Biochemist: The target is a bacterial NAD(P)-binding domain-containing protein: MKIVVIGGSGLIGSKLVNKLREHGHEAIPASPNSGVNTLTGEGLGEVLKGASVVVDVSNSPSFEEAAATNFFTTATRNLLQHEQAAGVRHHVALSVVGTDRLAARRPSDAEETIRGYFRAKLVQEKLIAESSIPYSIVHATQFFEFFKSIADASSDGTTVRLAPVLIQPMAAEDVAAAVGRGAVGAPVNGIVEVGGPQEFRLDEFVRQGLHAHNDPRTVVADVGAGYFGVEVDERTLVPGKDARLGETHFKTWLSQSTVSAIGASR

The starting binder is this nanobody: EVQLVESGGGVVQPGRSLRLSCAASGFRFRRSLMHWVRQAPGKGLEWIGNIYLGGRTDYNPSLKSLVTISRDDSTNTLYLQMNSLRAEDTAIYYCARLIVIWGPMMYWGKGTLVTVSS

Predicted structure:
Amino acid sequence: MKIVVIGGSGLIGSKLVNKLREHGHEAIPASPNSGVNTLTGEGLGEVLKGASVVVDVSNSPSFEEAAATNFFTTATRNLLQHEQAAGVRHHVALSVVGTDRLAARRPSDAEETIRGYFRAKLVQEKLIAESSIPYSIVHATQFFEFFKSIADASSDGTTVRLAPVLIQPMAAEDVAAAVGRGAVGAPVNGIVEVGGPQEFRLDEFVRQGLHAHNDPRTVVADVGAGYFGVEVDERTLVPGKDARLGETHFKTWLSQSTVSAIGASR
Amino acid sequence: EVQLVESGGGVVQPGRSLRLSCAASGFRFRRSLMHWVRQAPGKGLEWIGNIYLGGRTDYNPSLKSLVTISRDDSTNTLYLQMNSLRAEDTAIYYCARLIVIWGPMMYWGKGTLVTVSS
């Protein structure tokens, strides 16, 4: 079937396009570089001709609440309008485990950077759910690929300070597989949560990743650190008990990266 | 409101040096990992380097001898010093802030154009 992937050249989108093509589907990556702009509507009518499924794995270029809300509102309305006109039978969107919990205002918040972005994501999810198009929203946990960026953002260059809250990270390859299964399956008309096979303390997850990469930085558990400037509960970032789990374990994923680096170093 | 405003671009002769500035506001600059990135005409984004809180830097190995990144936390200003400029250094130069929301996100400045030509 024809499946259009909005954001099809990014981390998840490119893996998804490859997986869909390997299973015999006509997967079309769509982005401004290919003449498809969800903000202006340019190229949407043409690319969606004959499409059965649209998968949106795109993201706002800005984390600020007003800008992200404008992006998600405008892009999603344009997508849904053109999908309705083209007879698209399934709209699939990638979103985040804990979106509703991270969006909620808390009395203890000193900074709202994360919460405002997630309020914008809720706007996207609401627009999809209120449309006439059958849909599935996939909530994924953080990716294994993020461990170094998490460290870097919490580091002074020698020490990394992280709250010891729980995380259930997942390989990006497994996220793409989960989105792909959703796209070729029946619409859920709701949220499907996915996560990795292992729960970690966030500090321990990052410590293991840095160790495997011979990064000498010291990781310190700091209950006062929060999650990038906001207070979260122990389980805010992990999915519910019914989440669909990827199969890739973190140590296996790390060893594959190390082997690949050795092979490429010639 | 978060703002990153680059300045110091312009036309410069080959072999000369240029210092770019990035004025930051609306966030805790002193606690942020900051980057410089450039985009030459018709090309993709090229990472130049980063600077951690505390001043430690990492550089793109191909540019390491030509650039220096520094920061002034008292004025919330990020700097890029470029030496021995070449025609291929013609690009729009962006400062950027790494933010990890649920995963990494880069907040970009508006950019400043540097043109290296005779």

Where do they meet?

Structural biologist: All structures and binding outcomes here are computed, not measured. Numbering is sequential along each chain, with no antibody scheme. The nanobody's CDR3 lies against a largely hydrophobic target surface that includes Phe63, Val96, Phe143, Phe146 and Phe228. CDR2 meets a more polar target loop, Ser155 to Gly157.

Biochemist: What does Leu53 to Thr do in the binder?

Structural biologist: Leu53, in CDR2, rests against target Ser155 and Asp156. The mutant scores level with the parent sequence, meaning the best design so far, which stays unchanged. The shorter threonine only grazes those residues, suggesting that leucine's packing adds little.

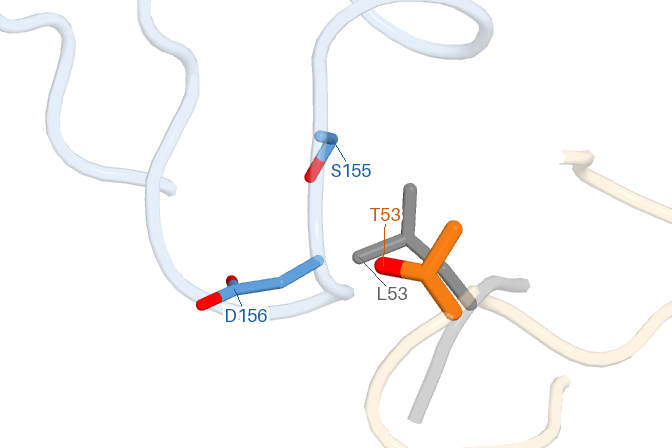
Leu53 (gray) to Thr (orange), with target Ser155 and Asp156 in blue. The close-ups each come from a single predicted structure, whose polar contacts are dashed; the description keeps to bonds found in a majority of the models.

Biochemist: And Ile99 to Gln?

Structural biologist: Ile99, in CDR3, leans on target Phe63. Computed binding goes up, and Gln99 joins the parent sequence. Glutamine touches the same ring, so the contacts don't explain the gain, though a polar tip might suit a partly exposed position.

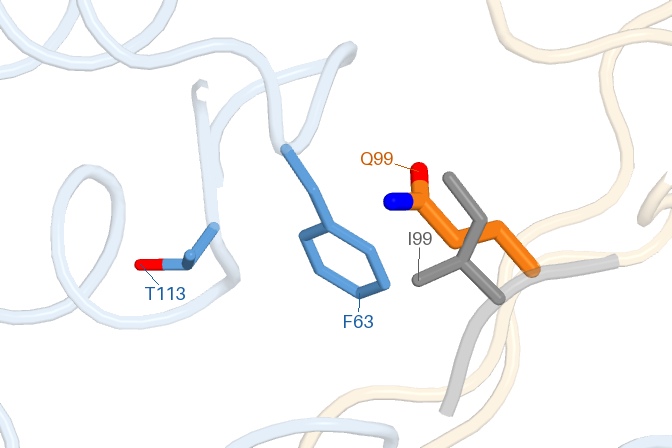
Ile99 to Gln, with target Phe63 and Thr113.

Biochemist: What about Met105 to Tyr?

Structural biologist: This CDR3 methionine lies along target Pro61, Ser62 and Phe63. The mutant underperforms in silico, so Met105 stays. Tyrosine hydrogen-bonds to the Pro61 backbone but loses Ser62, and binder Tyr107 loses its hydrogen bond to the Phe63 backbone. A rigid ring may fit this loop less easily than a flexible chain.

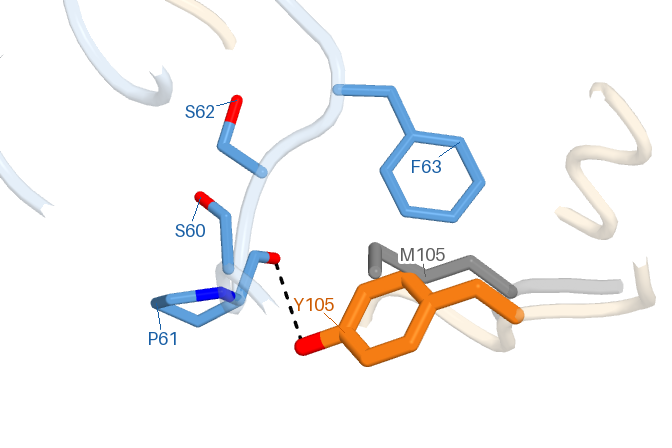
Met105 to Tyr, beside target Ser60 through Phe63.

Biochemist: How does Arg56 to Lys fare together with Trp102 to Phe?

Structural biologist: Arg56, in CDR2, touches target Gly157 and hydrogen-bonds to its backbone. Trp102, in CDR3, contacts target Val96, Gln142 and Phe143. The pair is predicted to stabilize the complex, and both carry forward. Lysine still touches Gly157, without the hydrogen bond, while phenylalanine keeps tryptophan's partners and adds Thr141 and Phe146. The smaller ring may settle in better, but this mutant cannot apportion the credit.

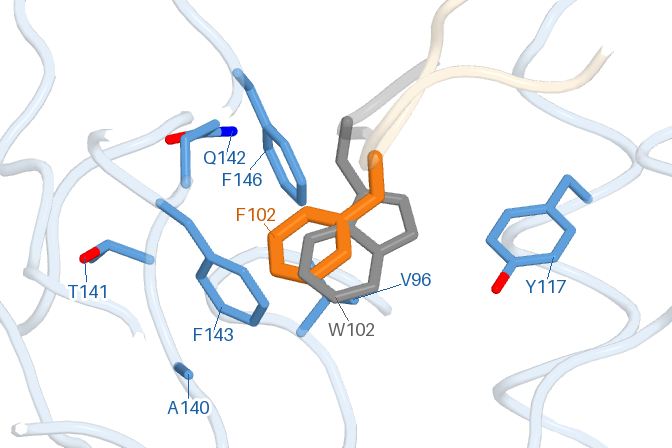
Trp102 to Phe, among target residues including Val96, Thr141, Phe143 and Phe146.

Biochemist: And Leu98 to Ile with Gly103 to Arg?

Structural biologist: Both are in CDR3, where Leu98 contacts target Asp152 and Gly103 brushes target Phe63 and Phe146. Computed binding goes down sharply, and neither is kept. Ile98 has no stable contact, and Arg103 presses against Phe146. Neighboring binder Phe102 trades target Thr141, Gln142 and Phe143 for Tyr117. A bulky replacement for glycine could reshape the loop, although Ile98 may share the blame.

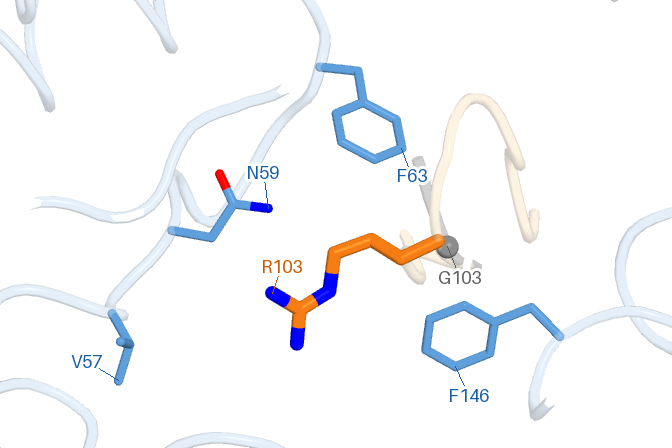
Gly103 to Arg, with target Val57, Asn59, Phe63 and Phe146.

Biochemist: What happens with Phe102 to Tyr?

Structural biologist: Phe102 sits among target Val96, Thr141, Gln142, Phe143 and Phe146. Computed binding is essentially unchanged, so phenylalanine remains. Tyrosine keeps those contacts and hydrogen-bonds to the backbones of target Ala140 and Thr141. Those bonds may only repay the cost of stripping water from its hydroxyl.

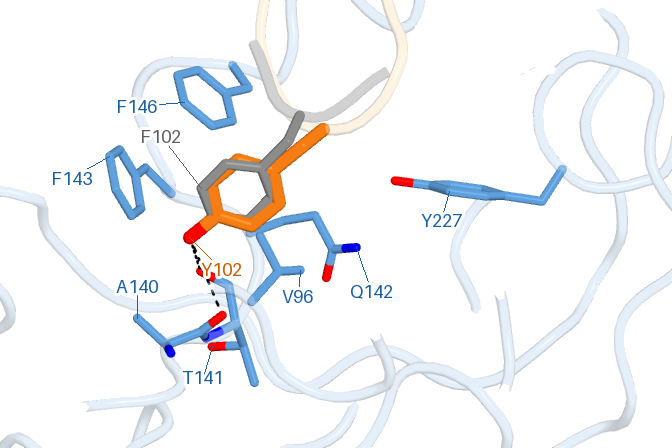
Phe102 to Tyr, with target residues including Ala140, Thr141 and Phe146.

Biochemist: What about changing Lys56 back to Arg?

Structural biologist: Lys56 rests on target Gly157. The mutant scores below the parent sequence, so lysine stays. Arginine now only skims target Asp156, Gly157 and Thr158, without its earlier hydrogen bond. The charge is the same, so lysine's advantage alongside Phe102 probably comes from shape.

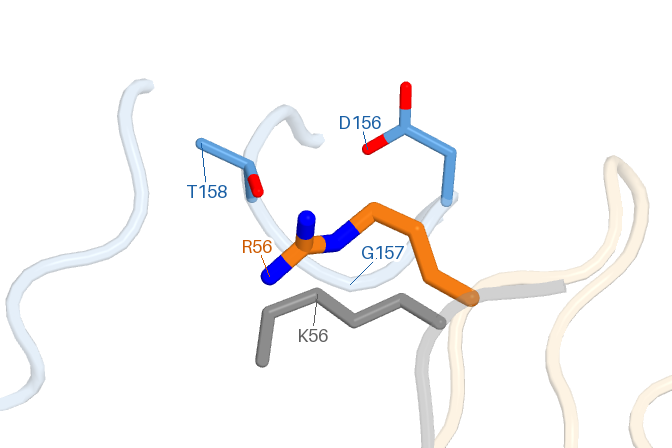
Lys56 to Arg, beside target Asp156, Gly157 and Thr158.

Biochemist: And Arg28 to Thr?

Structural biologist: Arg28, in CDR1, has no consistent partner on the target. The mutant scores about the same and is not carried forward. Thr28 makes a backbone hydrogen bond with target Glu112, and binder Leu53 gains contact with target Ser155, but these additions seem to count for little.

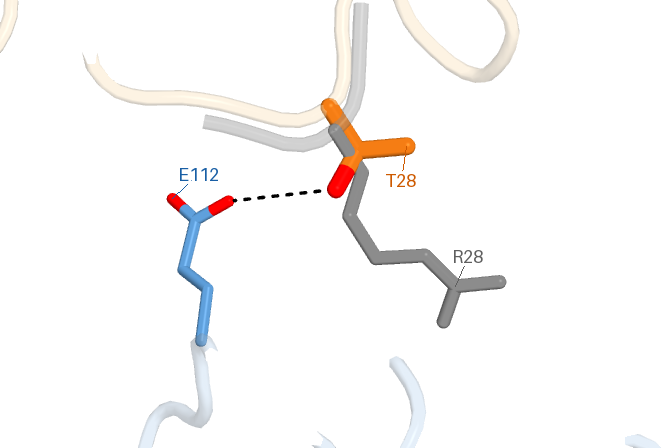
Arg28 to Thr, with target Glu112.

Biochemist: What comes of Val100 to Phe plus Phe102 to Tyr?

Structural biologist: Val100, in CDR3, nestles among target Ser149, Ile150, Ala153 and Phe228, while Phe102 occupies its site by Val96 and Phe143. The pair underperforms in silico and is dropped. Phe100 gains target Phe146 but loses Ala153. Tyr102 again bonds to the Ala140 and Thr141 backbones, but loses Gln142. Since Tyr102 alone is neutral, the bulk of Phe100 is the likelier cause.

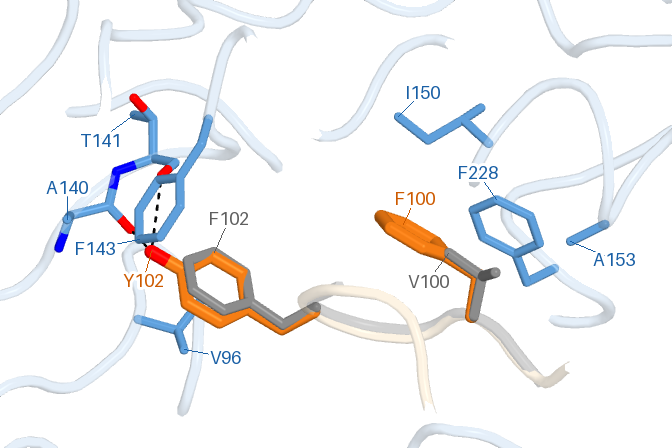
Val100 to Phe and Phe102 to Tyr, with target residues including Ala140, Thr141, Ile150 and Phe228.

Biochemist: How about Val100 to Leu?

Structural biologist: Valine fits between target Phe228 and the helix carrying Ser149, Ile150 and Ala153. Leucine is predicted to destabilize the complex greatly, so valine stays. No reliable binding arrangement emerges, leaving the new contacts unknown. Leucine is also hydrophobic, so its length or branching is probably the difficulty.

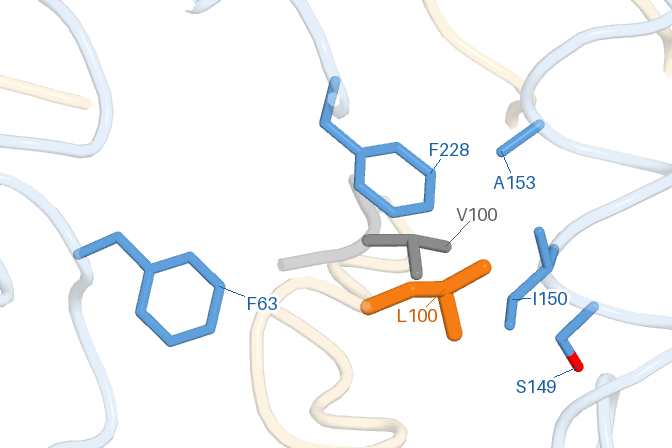
Val100 to Leu, with target Phe63, Ser149, Ile150, Ala153 and Phe228.

Biochemist: And Val100 to Leu combined with Met105 to Thr?

Structural biologist: Val100 contacts that helix and Phe228, and Met105 lines target Pro61 through Phe63. This mutant scores far below the parent sequence and is set aside. Its placement on the target is again uncertain. Leu100 alone causes a large drop, so threonine's own effect can't be read.

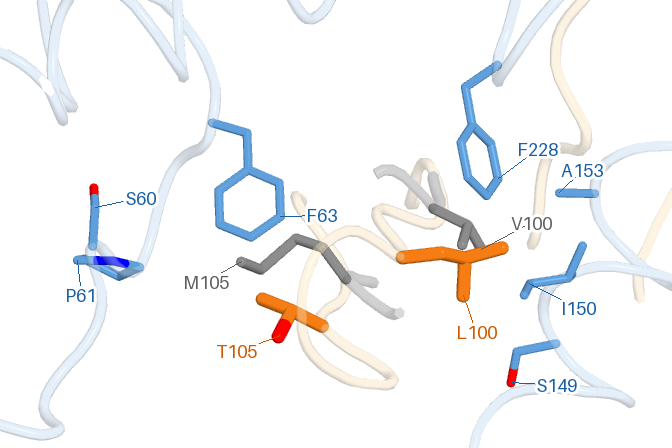
Val100 to Leu and Met105 to Thr, with target residues including Pro61, Phe63, Ile150 and Phe228.

Biochemist: What does Tyr52 to Arg do?

Structural biologist: Tyr52, in CDR2, lies across target Ser155, Asp156 and Gly157. Computed binding goes down steeply, and tyrosine is retained. The modelled complex is too uncertain to assign contacts. The loop may need a flat ring against it, which a positive charge near Asp156 apparently cannot replace.

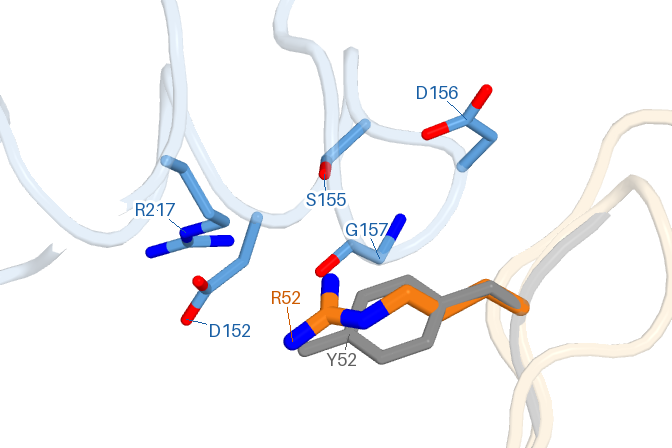
Tyr52 to Arg, overlaid on the parent sequence's pose, with target Asp152, Ser155, Asp156, Gly157 and Arg217.

Biochemist: And Val100 to His?

Structural biologist: Valine offers a compact, nonpolar surface to target Ile150, Ala153 and Phe228. The mutant underperforms badly in silico and is discarded. It gives no trustworthy binding geometry. Histidine is more polar and, like leucine and phenylalanine, larger than valine, which suggests a site with little spare room.

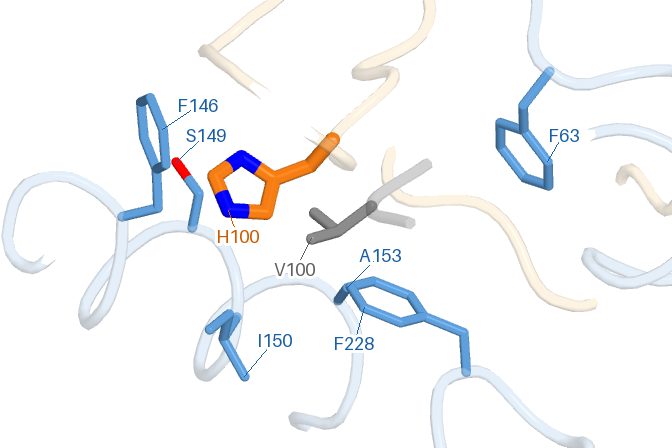
Val100 to His, with target residues including Ser149, Ile150, Ala153 and Phe228.

Biochemist: What about Leu53 to Arg?

Structural biologist: In the parent sequence, Leu53 touches target Asp156. The mutant outperforms it in silico, so Arg53 is adopted. Arginine keeps that contact and hydrogen-bonds to the backbone of target Ala153. Its reach may explain why it helps where short threonine does not. The acidic surroundings could also suit its charge, though no salt bridge appears.

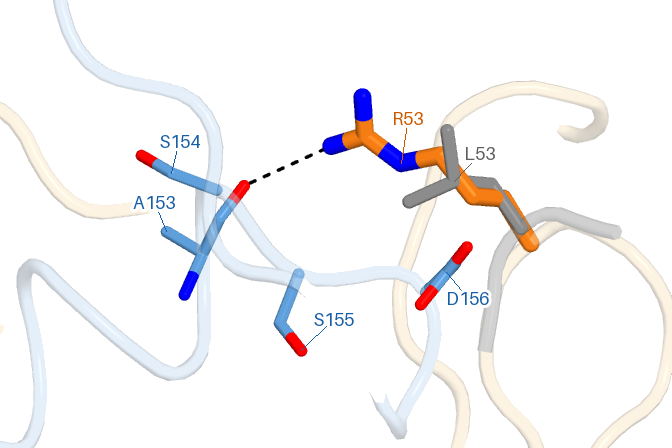
Leu53 to Arg, beside target Ala153 through Asp156.

Biochemist: And Arg28 to Thr in this background?

Structural biologist: Here Arg28 just brushes target Glu111. Computed binding holds steady, and arginine stays. Thr28 again forms a backbone hydrogen bond with target Glu112, so this position appears to tolerate either residue.

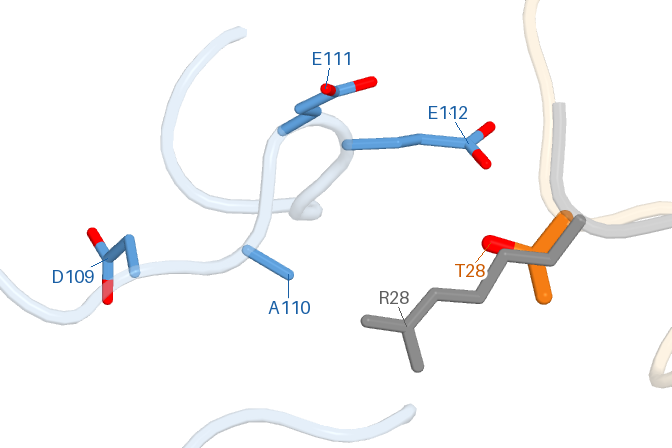
Arg28 to Thr, near target Asp109 through Glu112.

Biochemist: Which design ranks highest overall?

Structural biologist: The one combining Leu53 to Arg, Arg56 to Lys, Ile99 to Gln and Trp102 to Phe: EVQLVESGGGVVQPGRSLRLSCAASGFRFRRSLMHWVRQAPGKGLEWIGNIYRGGKTDYNPSLKSLVTISRDDSTNTLYLQMNSLRAEDTAIYYCARLQVIFGPMMYWGKGTLVTVSS

It scores far above the starting nanobody, and its interface is predicted with confidence.

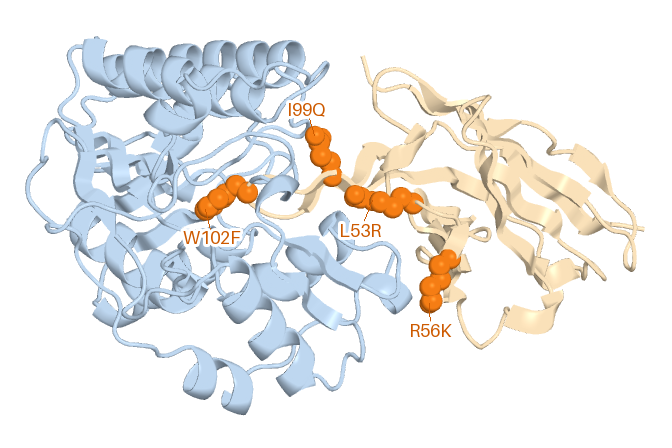
The final complex, with the target pale blue, the binder pale orange and the substituted side chains as orange spheres.

Biochemist: So what does this target want from a binder?

Structural biologist: The predictions favor a closely fitted, hydrophobic CDR3. That means small, branched Val100 against the target helix, phenylalanine or tyrosine at 102, flexible Met105 along the target's Phe63 loop, and glutamine over isoleucine at 99. Binder Ile101 and Pro104 also contact the target's aromatic surface, though no mutant tests them. In CDR2, the predictions favor aromatic Tyr52, a long hydrogen-bond donor at 53 and lysine at 56.

They argue against larger residues at 100, arginine at 52, tyrosine at 105, and pairing Ile98 with Arg103. An added hydrogen bond does not by itself ensure better computed binding, and preserving the surrounding fit seems to matter more.